# Side-chain swaps in a minibinder for a Spo0A-domain protein

The target is a sporulation initiation factor Spo0A C-terminal domain-containing protein from unclassified Bacillota.

Target sequence: MQLSDILFRLGIYRIYQCHDYVFTTVTLACQDPELLQALSRRLYPAAAVQCQCTPIAVSRGIRNAVSRAWRLNPSLFSVIAGHPVLTPPTPREFLCMVCNYLWAQETRASAPTTSAL

Starting binder sequence: MSPFERLLKAKLEAVEASGHEELIREFRKLAKGYRELYEDIVASGLHVEEEIEELTALLEYAYGQIMKKIAAS

Folding the sequences together gives this model.
Amino acid sequence: MQLSDILFRLGIYRIYQCHDYVFTTVTLACQDPELLQALSRRLYPAAAVQCQCTPIAVSRGIRNAVSRAWRLNPSLFSVIAGHPVLTPPTPREFLCMVCNYLWAQETRASAPTTSAL
Amino acid sequence: MSPFERLLKAKLEAVEASGHEELIREFRKLAKGYRELYEDIVASGLHVEEEIEELTALLEYAYGQIMKKIAAS
Repeated sequence: MQLSDILFRLGIYRIYQCHDYVFTTVTLACQDPELLQALSRRLYPAAAVQCQCTPIAVSRGIRNAVSRAWRLNPSLFSVIAGHPVLTPPTPREFLCMVCNYLWAQETRASAPTTSAL
Repeated sequence: MSPFERLLKAKLEAVEASGHEELIREFRKLAKGYRELYEDIVASGLHVEEEIEELTALLEYAYGQIMKKIAAS
């Protein structure tokens, strides 16, 4: 399931401004996981540059997207996380679980020749 | 007044003291956004301490950026 399909199932639609904030932020975090340790200093500023907005707009957009997704399809968070998610996650937790899901999915889809490690 | 609201007020006063009208106007718009997001976090009651810590870090970043512009002008 690609990132765009995940966001659609979460109710984070392309017509919402927050869609691009979430999409860009997740994409950056997947490419550089260290950014997840520095949301405010590195990740949000980097996403804001790409989206041509402010870091506060990115942060607010992601928070709004998580809140909406939790109201519309809370059970999907447990599917993405691979474990029970019983309360709304923080933006950091959300970004981490989506990135981990995409990595795990890509590993399975690639059908590696060996299960190393 | 909360610690976050005191911090925001102090940062805003520092920018206003610079006398750089355009940058003051820019930071006032940002400060409104920080206040609104703070209120949303508190009203939610979810992860409040962690969320306010992240908001504080984001405010410090934005303050640093505006102060660099002030120093460069």

All structures and outcomes here are computed predictions, and none has been tested experimentally.

## Helices 2 and 3 of the binder

The first variant is E36Y+L58V, with the starting design as its parent. Binder E36, on helix 2, forms a salt bridge with target R60, while L58, on helix 3, rests against target S40, P55 and I56. The pair is predicted to weaken binding greatly, and no reliable complex emerges. Tyrosine gives up the charge and valine has less reach, so either could be responsible.

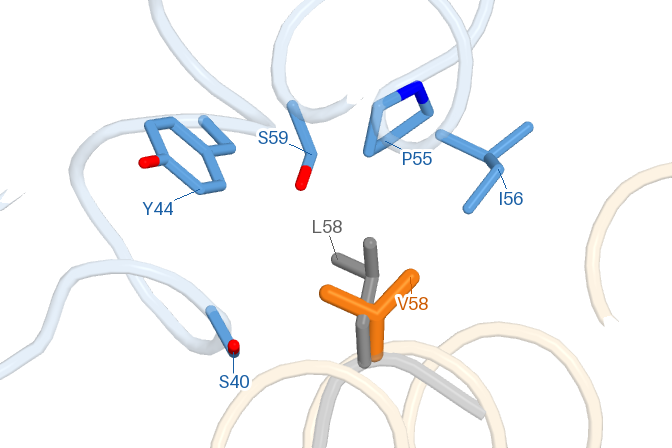
L58V near target S40, Y44, P55, I56 and S59, overlaid on the parent's pose, with the old side chain gray, the new one orange and target residues blue. Here and below, any dashes link polar atoms that lie close in one sampled model; only those that persist from model to model count as bonds in the text.

E50F changes a helix 3 glutamate that only grazes target T90. It ranks far lower than the parent, with no dependable pose. So faint a contact does not explain the result, though a bulky, nonpolar ring may fit poorly near target R92.

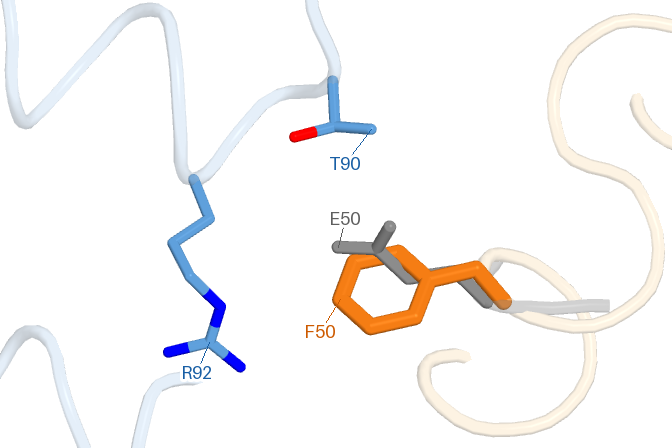
E50F overlaid on the parent's pose, with target T90 and R92.

One turn along, E54Y replaces a glutamate that hydrogen-bonds to target S40, through both backbone and side chain, and forms a salt bridge with target R92. The swap is predicted to impair binding severely, leaving the binder's placement uncertain. Tyrosine cannot supply the charge, and its ring is probably too large for this polar site.

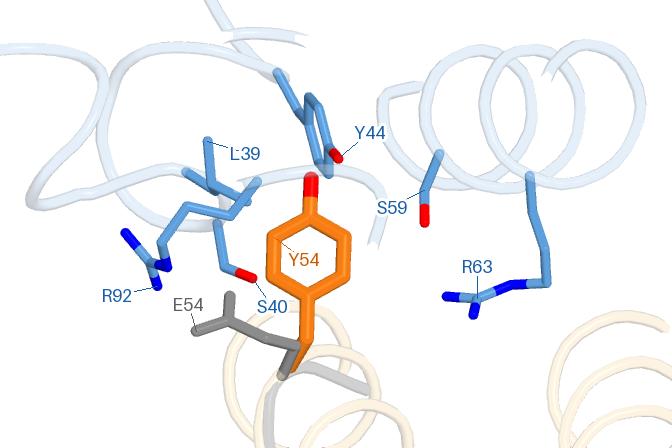
E54Y overlaid on the parent's pose, among target L39, S40, Y44, S59, R63 and R92.

On helix 2, Y34N exchanges a ring that leans on target I56. This variant underperforms badly in silico and has no convincing bound structure. A small, polar asparagine likely offers the isoleucine too little hydrophobic surface.

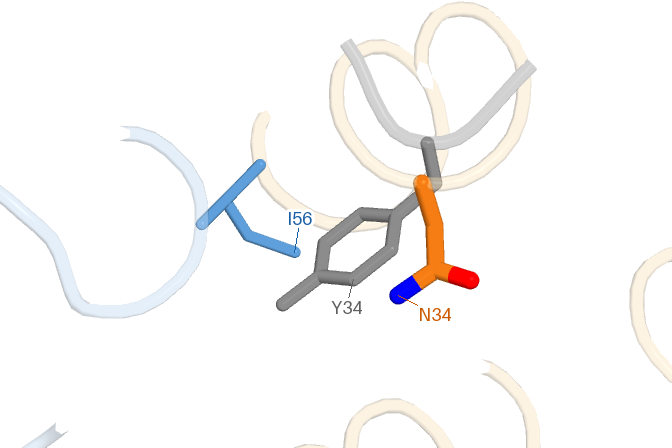
Y34N beside target I56.

## The connecting loop and helix 3

L46V sits in the binder loop between helices 2 and 3, where leucine lies against target P88. It is predicted to weaken binding. Valine only brushes the proline, which suggests that a side chain one carbon shorter struggles to span the gap.

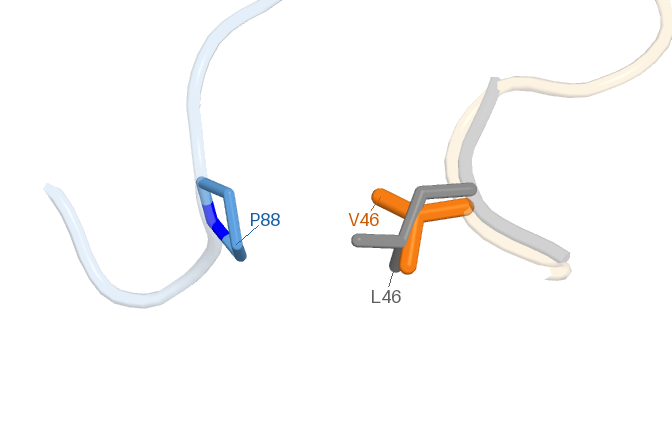
L46V beside target P88.

E51K+Y61E alters two helix 3 residues: E51 pairs with target R63, and Y61 covers target P45. The variant ranks far below the parent and yields no trustworthy pose. Lysine would bring a positive charge toward an arginine, and glutamate would replace an aromatic face with a charge beside a proline. Both are plausible liabilities, but their effects cannot be separated.

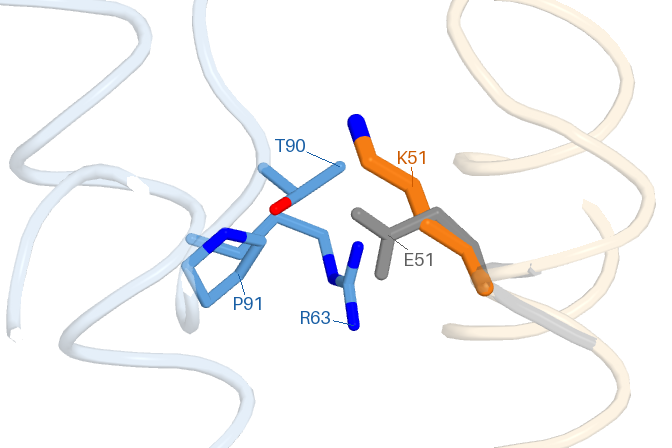
E51K overlaid on the parent's pose, with target R63, T90 and P91.

L58H acts alone on the leucine nestled against target S40, P55 and I56. It is predicted to be very harmful, and the complex is no longer modelled with confidence. A flat, polar imidazole is probably a poor substitute for an aliphatic side chain in this largely nonpolar patch. The starting design is still the parent.

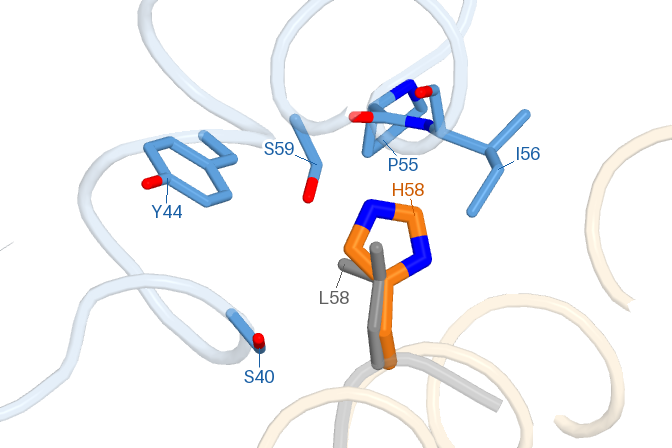
L58H among target S40, Y44, P55, I56 and S59.

## Facing target I56, R60 and R63

In L37Q+Q65E, the helix 2 leucine lies along target I56 and R60, whereas Q65 on helix 3 has no persistent contact with the target. The variant outperforms the parent in silico. Q37 keeps the leucine's packing and adds a hydrogen bond to target S59, while E65 stays out of contact. Glutamine may suit this partly polar surface because it combines a short hydrocarbon stem with an amide tip, though a contribution from E65 cannot be excluded. Both swaps carry forward into the new parent.

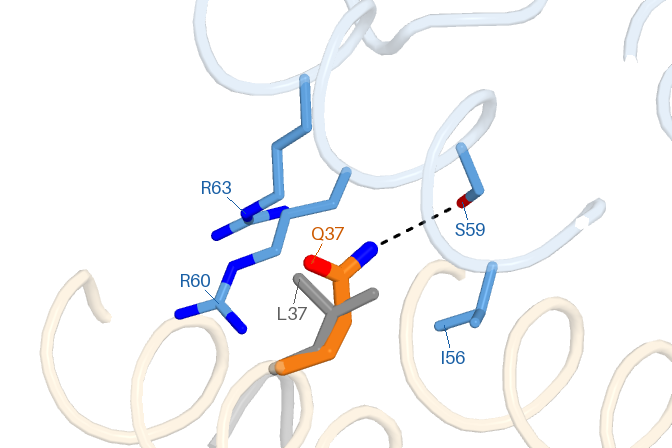
L37Q with target I56, S59, R60 and R63.

Q37E+I41W changes that glutamine, with its contacts to target I56, S59 and R60, along with the binder isoleucine that rests on target R63. Predicted binding is much weaker, and no reliable pose is found. Tryptophan may crowd R63, or a carboxylate may be uncomfortable against I56 despite the arginines nearby.

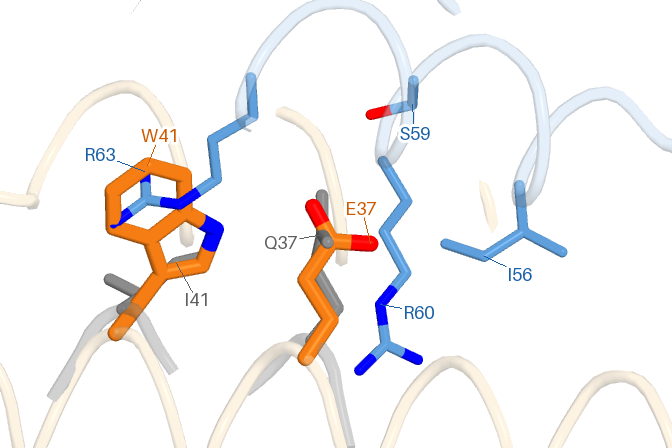
Q37E+I41W overlaid on the parent's pose, with target I56, S59, R60 and R63.

E36D+E51V involves the binder glutamates that form salt bridges with target R60 and R63, respectively. The combination ranks far lower, and its docking is uncertain. Aspartate keeps the charge on a shorter arm and valine removes it, so both arginine pairings may suffer at once.

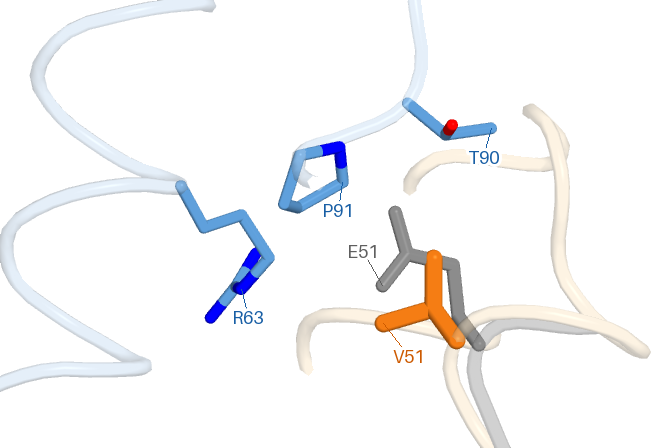
E51V with target R63, T90 and P91.

Y34R+S44G replaces the ring on target I56 and a helix 2 serine that hydrogen-bonds to target R63. It is predicted to impair binding sharply, with no credible complex. Arginine would put a charge against a hydrophobic residue on an already positive surface. Glycine loses the hydroxyl and could also loosen the helix, so either swap may be the cause.

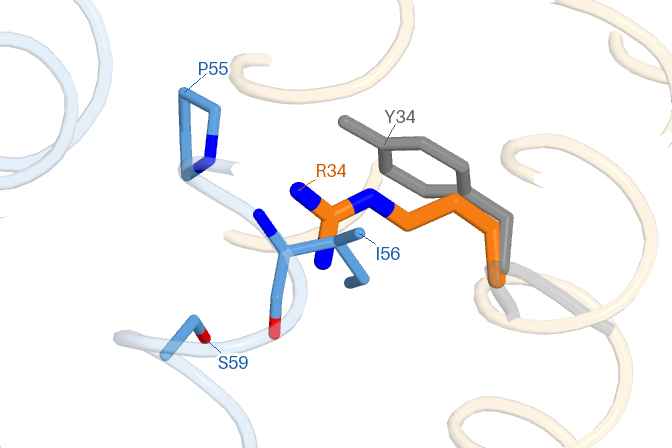
Y34R overlaid on the parent's pose, with target P55, I56 and S59.

## Contacts with target P88 and I56

L46I revisits the loop leucine that touches target P88. The swap is predicted to be harmless, ranking about level with the parent. Isoleucine maintains the proline contact, and elsewhere binder E54 comes to lie against target L39. Since valine is branched in the same way yet ranks lower, side-chain size seems to matter more here than branching. The parent keeps L46.

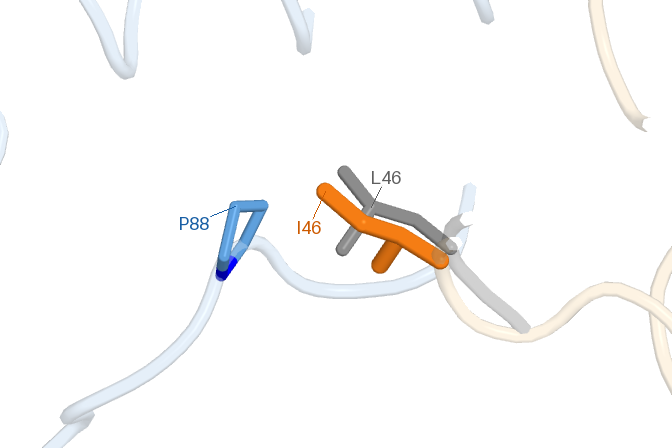
L46I beside target P88.

Y34F removes just the hydroxyl from the ring that leans on target I56. It is predicted to strengthen binding. F34 still meets I56, while binder E54 gains packing against target L39 and a hydrogen bond to the backbone of target S40. The ring appears to be the useful part of tyrosine, and dropping its polar tip may let the binder seat better. The L39 contact alone is an unlikely explanation, as it also appears with L46I. F34 joins the parent.

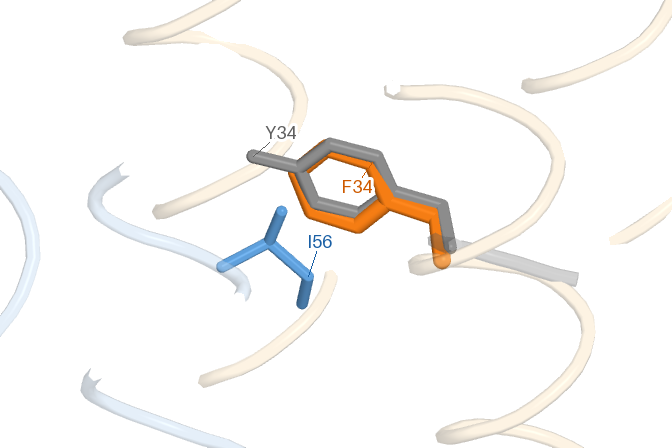
Y34F beside target I56.

## Around target S40 and the arginines

E51L+E54Q changes two acidic residues on helix 3. E51 pairs with target R63, and E54 touches target L39, hydrogen-bonds to S40 and pairs with R92. The variant underperforms by a wide margin in silico, without a dependable pose. Glutamine preserves much of glutamate's shape and can still form hydrogen bonds, so the combined loss of negative charge is a reasonable suspect.

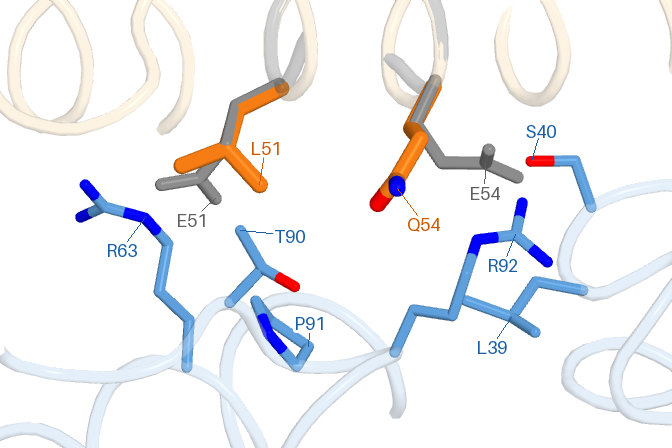
E54Q+E51L overlaid on the parent's pose, with target L39, S40, R63, T90, P91 and R92.

F34N+Q37E swaps the phenylalanine on target I56 and the glutamine that, in this parent, lies along target R60. It ranks far lower, and the binder has no well-defined placement. Asparagine at 34 has a similar effect alone in the starting design, so it could account for the result, and the effect of E37 remains unresolved.

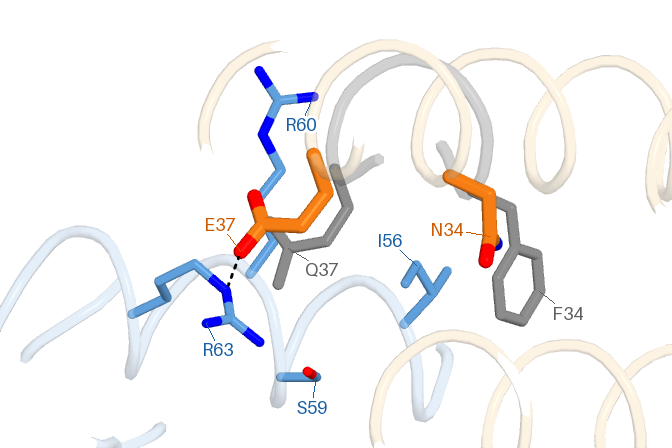
Q37E+F34N with target I56, S59, R60 and R63.

I41V trims the helix 2 side chain that rests on target R63. It is predicted to be harmful. Valine still touches R63, so no lost contact explains the drop, but it may cover less of the arginine's hydrocarbon stem.

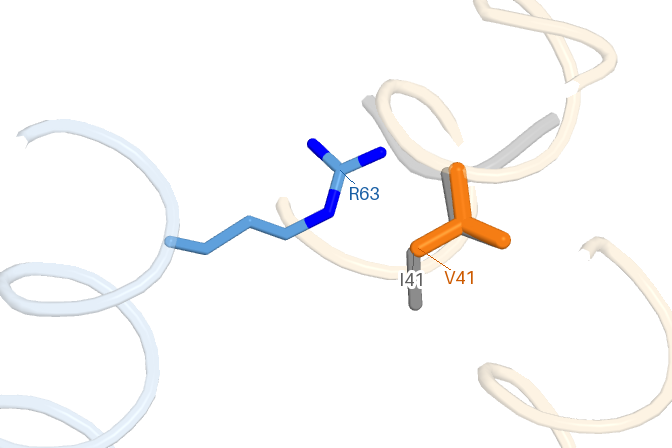
I41V beside target R63.

## Along target T54, I56 and R60

G33D+I52V changes a helix 2 glycine that scarcely reaches target I56 and R60, together with a helix 3 isoleucine that makes no lasting target contact. The pair is predicted to improve binding. D33 settles against I56 and forms a salt bridge with R60, while V52 remains off the interface. Filling the space beside an arginine with an acidic side chain is the likelier source of the gain, although neither swap is tested alone. This variant becomes the parent.

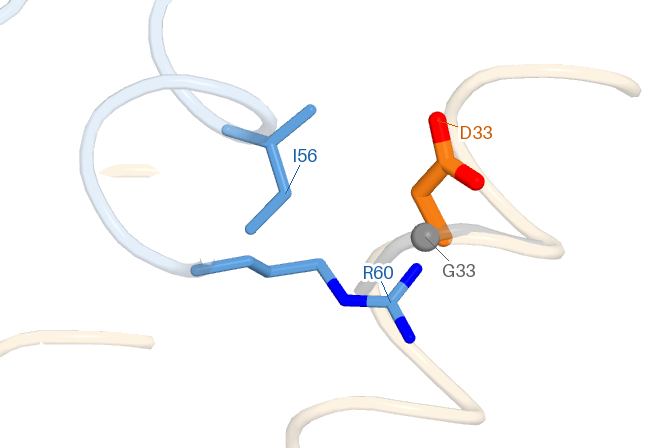
G33D with target I56 and R60.

In L30Q+E54A, the helix 2 leucine touches target T54, and binder E54 engages target L39, S40 and R92. The variant ranks lower. Q30 contacts both T54 and I56, but A54 retains only the backbone hydrogen bond to S40. Elsewhere, binder Q37 gains a hydrogen bond to the I56 backbone, and binder S44 loses its bond to target R63. Removing the glutamate's side-chain interactions probably outweighs the gains, though Q30 may share the cost. The pose survives, which hints that the trouble with E54Y involves bulk as well as charge.

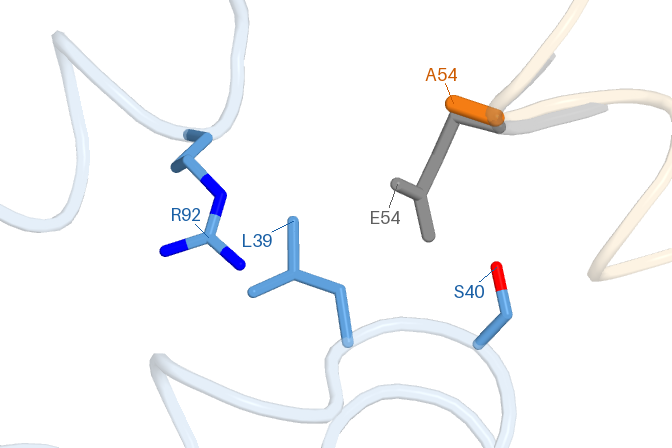
E54A with target L39, S40 and R92.

F34L+E36D alters the ring on target I56 and the glutamate paired with target R60. It is predicted to weaken binding. L34 still touches I56, but D36 has no sustained target contact. The neighbors adjust: binder L30 reaches I56, D33 lies against R60, and Q37 trades its packing on I56 for a hydrogen bond to that residue's backbone. Binder S44 also loses its bond to target R63. Aspartate seems too short to reach R60 from position 36, and leucine may be a poorer partner for I56 than the ring, but their shares are unknown.

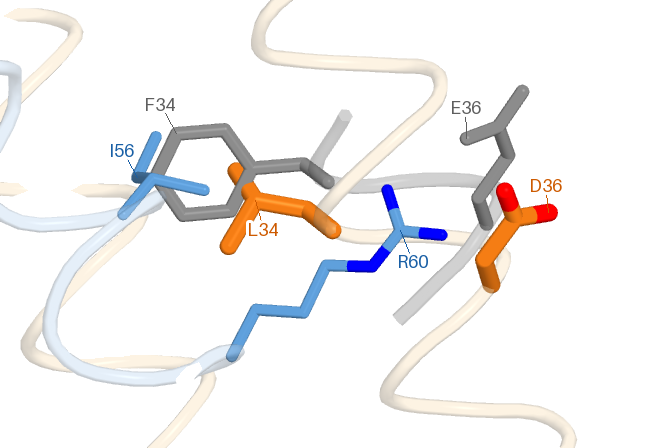
F34L+E36D with target I56 and R60.

## The interface as a whole

The best design carries G33D+Y34F+L37Q+I52V+Q65E. It ranks far higher than the starting design, and its interface is predicted with confidence.

Final binder sequence: MSPFERLLKAKLEAVEASGHEELIREFRKLAKDFREQYEDIVASGLHVEEEVEELTALLEYAYGEIMKKIAAS

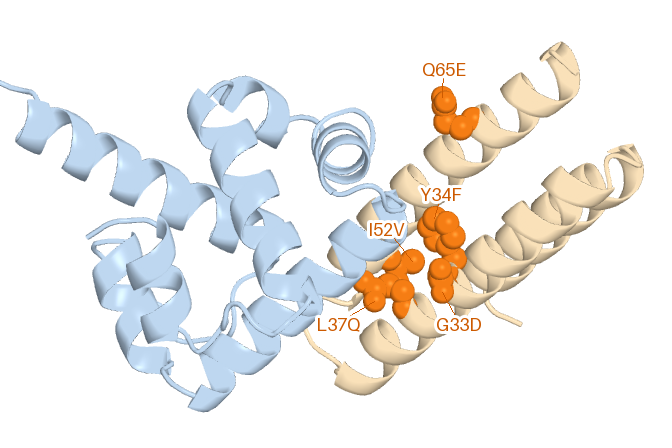
The final complex, with the target pale blue, the binder pale orange and side chains that differ from the start shown as orange spheres.

The predictions favor a hydrophobic center over target P55 and I56. Binder position 34 does best with phenylalanine, and position 58 with leucine, which also reaches target S40 and Y44. Asparagine at 34 and histidine at 58 are each predicted to be very harmful. Binder L30 on target T54 and Y61 on target P45 and P55 extend this surface, although neither is changed alone. Glutamine at 37 fits between target I56 and R60, but its hydrogen bond to S59 does not persist in the final model.

Around that center, the predictions favor acidic side chains that can reach the target's arginines: D33 and E36 for R60, and E54 for R92, with E54 also hydrogen-bonding to target S40. Target R63 is met by binder I41 and the hydroxyl of S44. The early salt bridges from binder D40 and E51 are not among the final contacts. Even so, every variant that replaces E51, always alongside another swap, ranks far lower, so keeping it is the cautious choice.

In the binder loop, position 46 needs leucine or isoleucine against target P88, while the untested H47 hydrogen-bonds to the P88 backbone and rests on T90. Overall, the predictions argue against shrinking positions 41 and 46 to valine, placing aromatic rings at 50 or 54, putting small or charged polar groups into the hydrophobic center, and shortening or neutralizing the glutamates that face the arginines.